# A minibinder interface along a strand of a response regulator

A tryptophan on a β-strand is the most distinctive residue of the site examined here, which belongs to a response regulator transcription factor from the Terrabacteria group.

Target sequence: MSEDRQPLSAASSEKKGRPPPPIQVLIAESDSALGDLYREALEGNGWEVTVVADARSVLERFQQAPPTVLLLNTLPDSDPVTVVEQVRSMPGTQDVVIVVLYDSMDRVDVQRLAGLDVQAWLSKTRATREQLAETVRGLVAGGTRAGARDQT

Starting minibinder, 66 residues: SLNKDDVWIIYLFIKDGDNIIAKLTVEAKDGSTYTAEGKVPLKDIKNSEDMDEIAEKLFKKILEQQ

All structures, and whether each substitution helped or hindered binding, were computed predictions that no experiment checked.

In the starting model, the binder's first strand paired with the target, the backbones of Y11, F13 and K15 bonding to target S123, W121 and Q119. A binder loop containing L42 and I45 lay against target V110, Q111 and A114, and the following helix brought M51 against target Y102, V110 and W121. Each variant was built from, and compared with, the parent sequence, meaning the best design up to that point.

## The loop and the start of the paired strand

The substitution L42E ranked worse than the parent sequence and was discarded. In the binder's loop, leucine had rested against target A114 while its backbone bonded to target Q111. Glutamate still reached A114, but the Q111 bond disappeared, as did binder K15's salt bridge with target D117. A carboxylate is probably a poor partner for the nonpolar alanine.

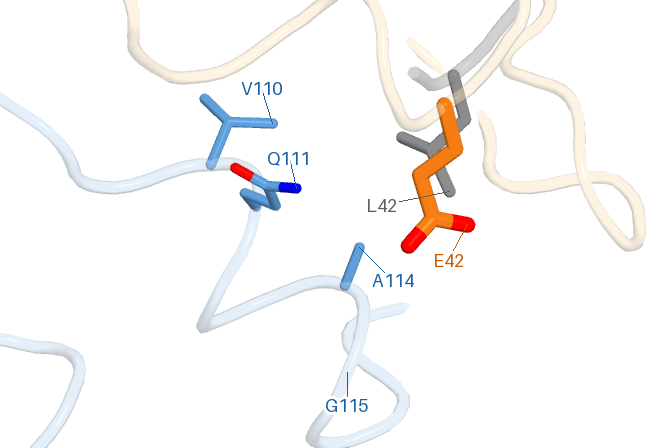
Binder L42E beside target V110, Q111 and A114, with the old side chain gray, the new one orange and target residues blue. Only one of the repeated predictions is pictured each time, with dashes for its possible hydrogen bonds; the text follows the consensus of the predictions, so the two can differ.

W8D, at the start of the first strand, was predicted to stabilize the complex and entered the parent sequence. Tryptophan had lain against target R126, whereas aspartate formed a salt bridge with it. Neighbouring binder I9 also gained a backbone hydrogen bond to R126, suggesting that the small, oppositely charged side chain let the strand pairing extend.

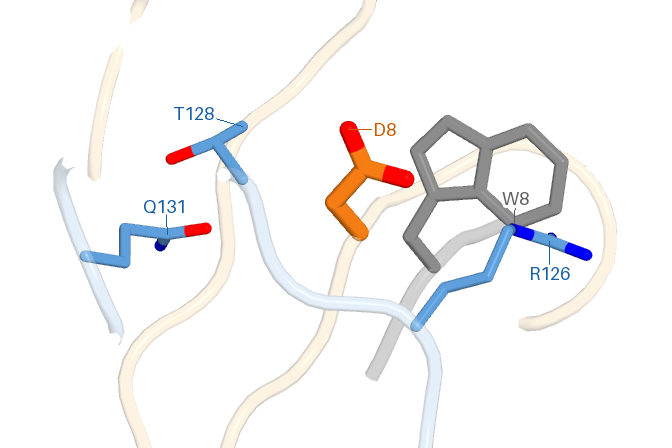
Binder W8D with target R126, T128 and Q131.

## The sheet and its adjoining loops

With E37D in the third strand, the ranking was essentially unchanged, and the parent sequence was kept. Glutamate had only grazed target A146, and the shorter aspartate made no lasting contact, so there was apparently little to lose.

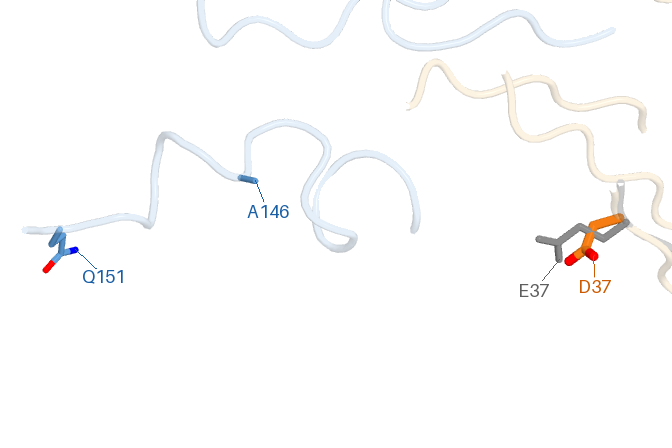
Binder E37D with target A146 and Q151.

I10S also left predicted binding about level and was not adopted. This first-strand isoleucine had contacted target L122 and A127, while serine reached only A127. A hydrogen bond gained between binder Y11 and target S123 may have offset the smaller nonpolar surface and the loss of binder I9's bond to target R126.

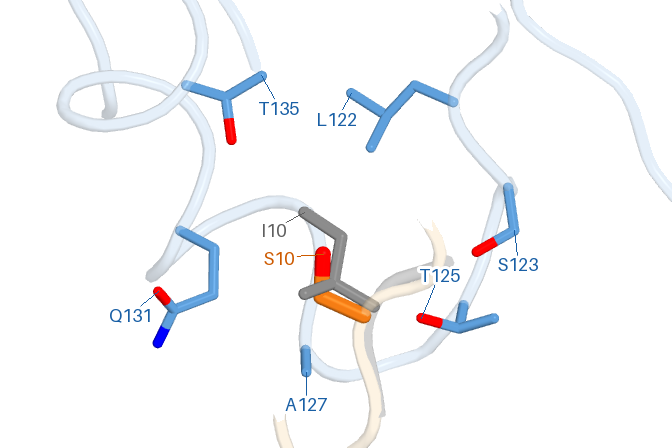
Binder I10S with target L122, S123 and A127.

The modelled interface neither improved nor deteriorated with V7Y, in the loop before the first strand, and valine was retained. Valine had made no persistent contact. Tyrosine bonded to target R126 through its backbone, but binder I9 lost its own bond to that residue, plausibly an even exchange.

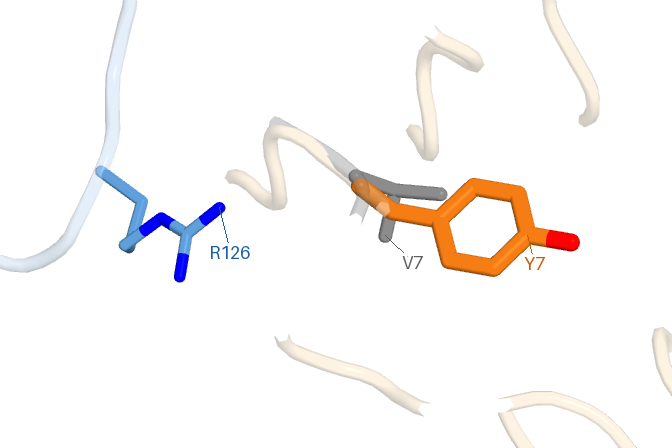
Binder V7Y with target R126.

The loop variant K43S ranked alongside the parent sequence and was set aside. The lysine's backbone had bonded to target Q111, which serine merely brushed. Neither that bond nor the positive charge appeared essential.

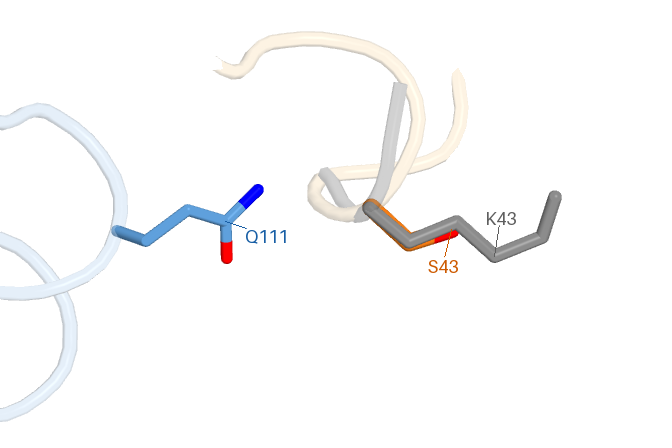
Binder K43S with target Q111.

I14V made no appreciable difference to predicted binding, so the parent sequence stood. Isoleucine had reached from the first strand to target L139. Valine, one carbon smaller, only skirted target Q119, A120 and L139, implying that the closer contact contributed little.

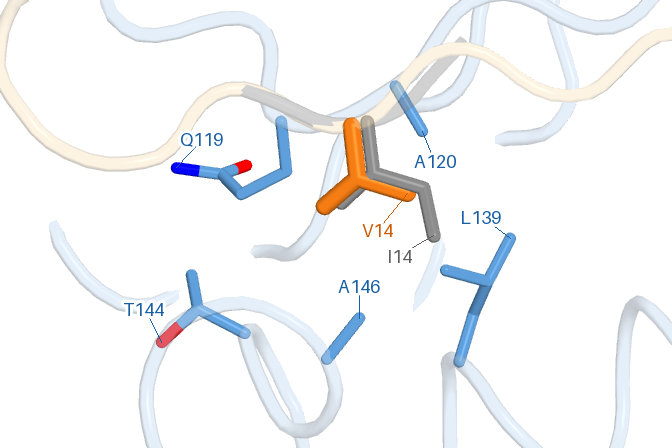
Binder I14V with target Q119, A120 and L139.

## The binder's helix and the loop leading into it

The I45D variant was predicted to bind far worse and was rejected. The loop isoleucine had covered target V110, whereas aspartate found no stable partner. Binder K46 lost its backbone bond to V110, and binder I20 and I9 lost contacts with target W121 and R126. Placing a charge at a hydrophobic contact probably unseated the loop and disturbed the wider interface.

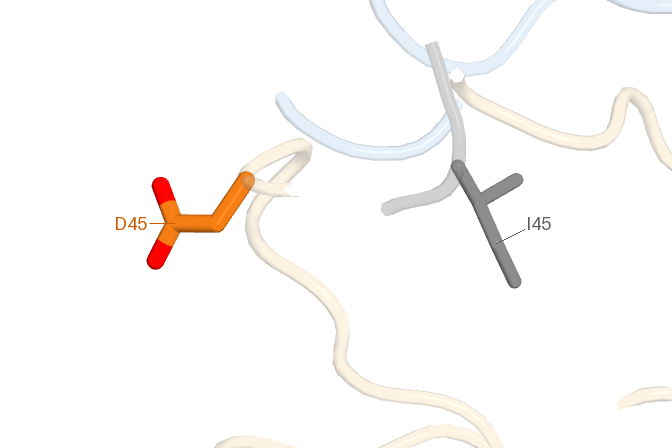
Binder I45D, with the old binder laid onto the new pose and no target residue near enough to draw.

K61Q, in the binder's helix, was neutral in the ranking and was not carried forward. Neither lysine nor glutamine engaged the target consistently, which likely explains why removing the charge mattered so little.

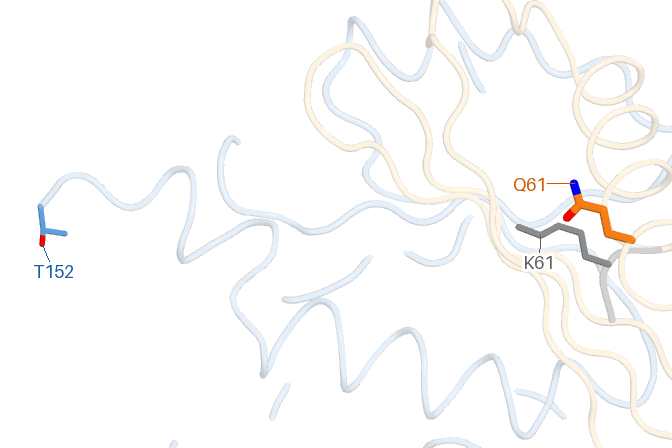
Binder K61Q with target T152.

The modelled interface deteriorated with N47E, and asparagine stayed. It had sat loosely in the loop near target R107, V108 and V110, while glutamate brought a negative charge close to target D109. Repulsion between the carboxylates may have outweighed new contacts nearby, including that of binder M51 with target V108.

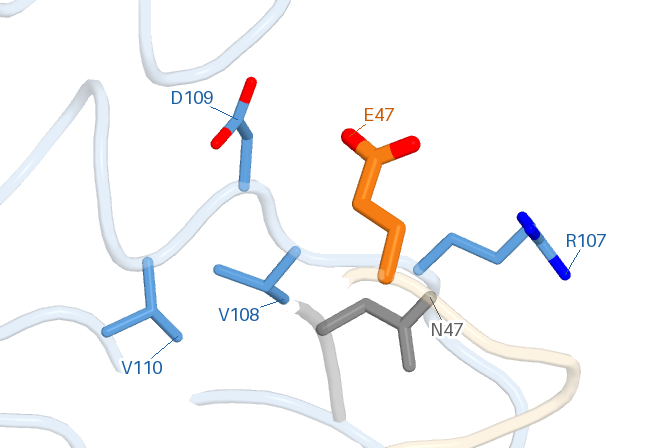
Binder N47E with target R107, V108, D109 and V110.

## Around target W121 and V110

F13L was predicted to boost binding and joined W8D in the parent sequence. Like phenylalanine, leucine lay against target W121 and bonded to it backbone to backbone, so the contacts at this first-strand position did not explain the gain. Elsewhere, binder M51 reached target V108 and binder E27 bonded to target Q131. The smaller aliphatic side chain may have allowed a subtly different fit around the indole ring.

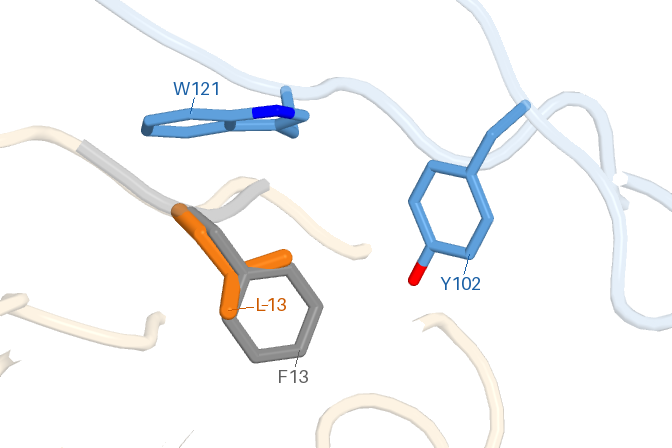
Binder F13L with target Y102 and W121.

At the same position, L13P ranked far worse, and leucine was kept. Proline still touched target W121 and retained a backbone bond to it, but binder I9 and K15 lost hydrogen bonds to target R126 and A114. Proline has no amide hydrogen and restricts backbone geometry, so it probably distorted the paired strand in a way that neither leucine nor phenylalanine did.

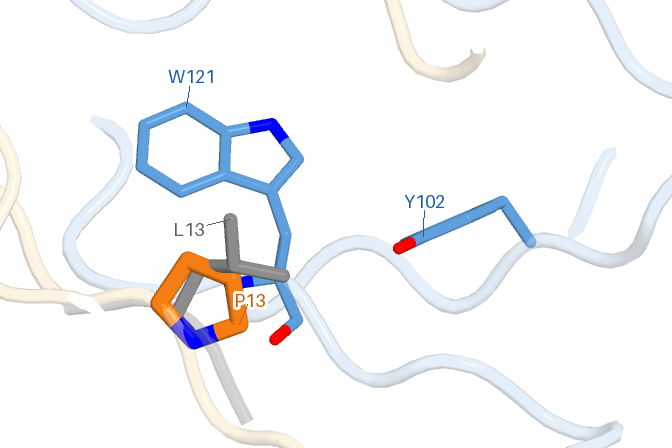
Binder L13P with target Y102 and W121.

The double substitution I14V/I45V improved the modelled interface, and both changes passed into the parent sequence. In the strand, V14 again loosened the contact with target L139. In the loop, V45 preserved the nonpolar contact with target V110 and added a backbone bond to target Q111, while binder D52 gained a hydrogen bond to target Y102. Although I14V had been neutral in an earlier parent sequence, I45V was never tried alone, so the benefit could be assigned only to the pair.

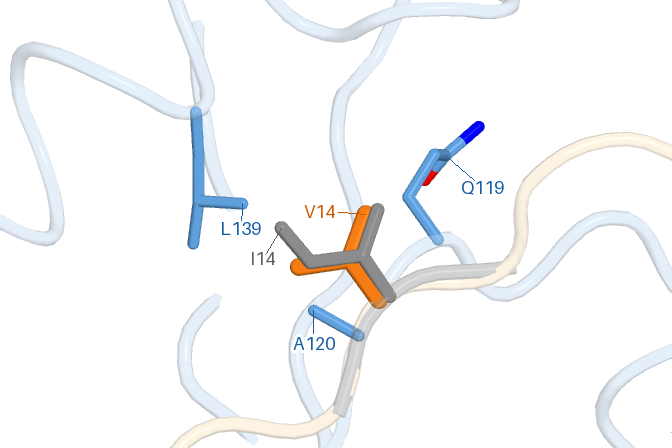
Binder I14V with target Q119, A120 and L139.

## The sheet facing the target's C-terminal region

T25V, in the second strand, ranked about the same as the parent sequence and was not retained. Threonine and the similarly shaped valine both made only glancing contact with target Q131, so the hydroxyl seemed dispensable.

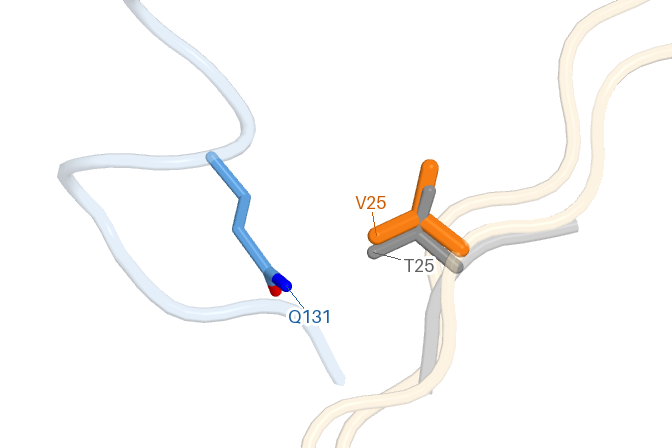
Binder T25V with target Q131.

Predicted binding held steady with D16V, which was likewise left out. Neither the acidic nor the nonpolar side chain at this first-strand position maintained a target contact, consistent with a location outside the interface.

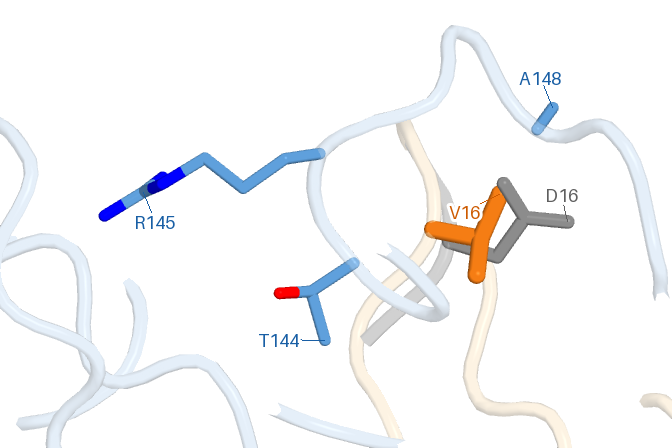
Binder D16V with target T144, R145 and A148.

I9M/I10F was predicted neither to stabilize nor to destabilize the complex, leaving the parent sequence in place. Methionine kept the backbone bond to target T125 but lost that to R126. Phenylalanine stayed against target L122 and Q131 while giving up A127 and T135, and binder L12 parted from target L139. These losses along the first strand did not explain the unchanged ranking.

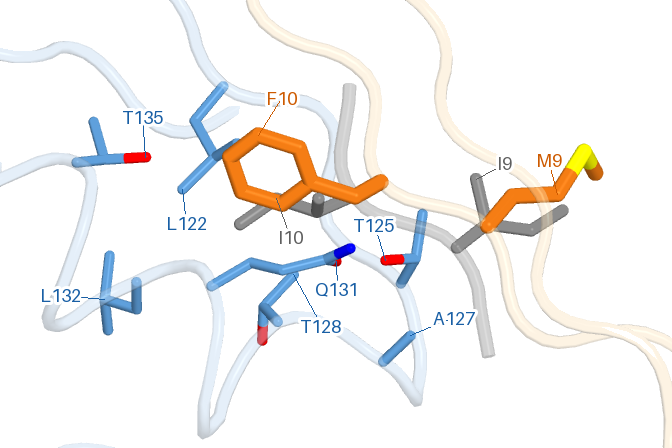
Binder I9M/I10F with target L122, T125, A127, Q131 and T135.

## The interface as a whole

The best design carried W8D/F13L/I14V/I45V. It ranked far better than the starting sequence, and its interface was predicted with confidence.

Final sequence: SLNKDDVDIIYLLVKDGDNIIAKLTVEAKDGSTYTAEGKVPLKDVKNSEDMDEIAEKLFKKILEQQ

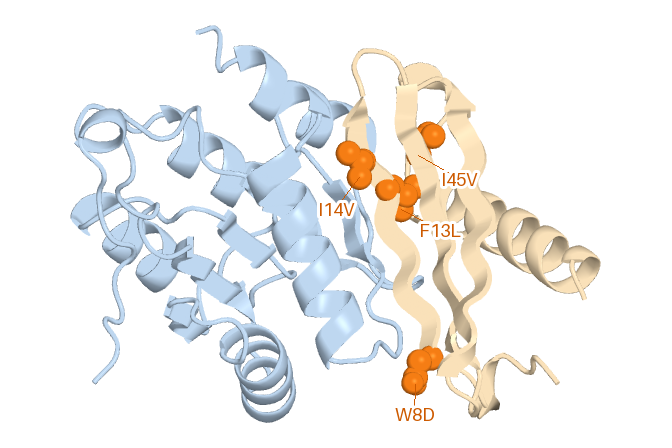
The final complex, with the target pale blue, the binder pale orange and side chains that differ from the start as orange spheres.

The predictions favored a binder that paired a regular strand with the target, through backbone bonds from I9, Y11, L13 and K15 to target R126, S123, W121 and Q119. Against W121, leucine was preferred to phenylalanine at binder position 13, with binder I20 and M51 supplying further nonpolar contact. Aspartate was preferred to tryptophan at position 8, although in the final model it lay against target T128 and no longer formed the R126 salt bridge. Binder K15 provided a positive charge opposite target D117, while position 10 tolerated varied side chains.

In the binder's loop, the models favored aliphatic residues at positions 42 and 45, facing target A114 and V110, with their backbones bonded to target Q111. They disfavored proline at position 13 of the paired strand and acidic residues at loop positions 42, 45 and 47, with the largest predicted penalties coming from the proline and from aspartate at position 45.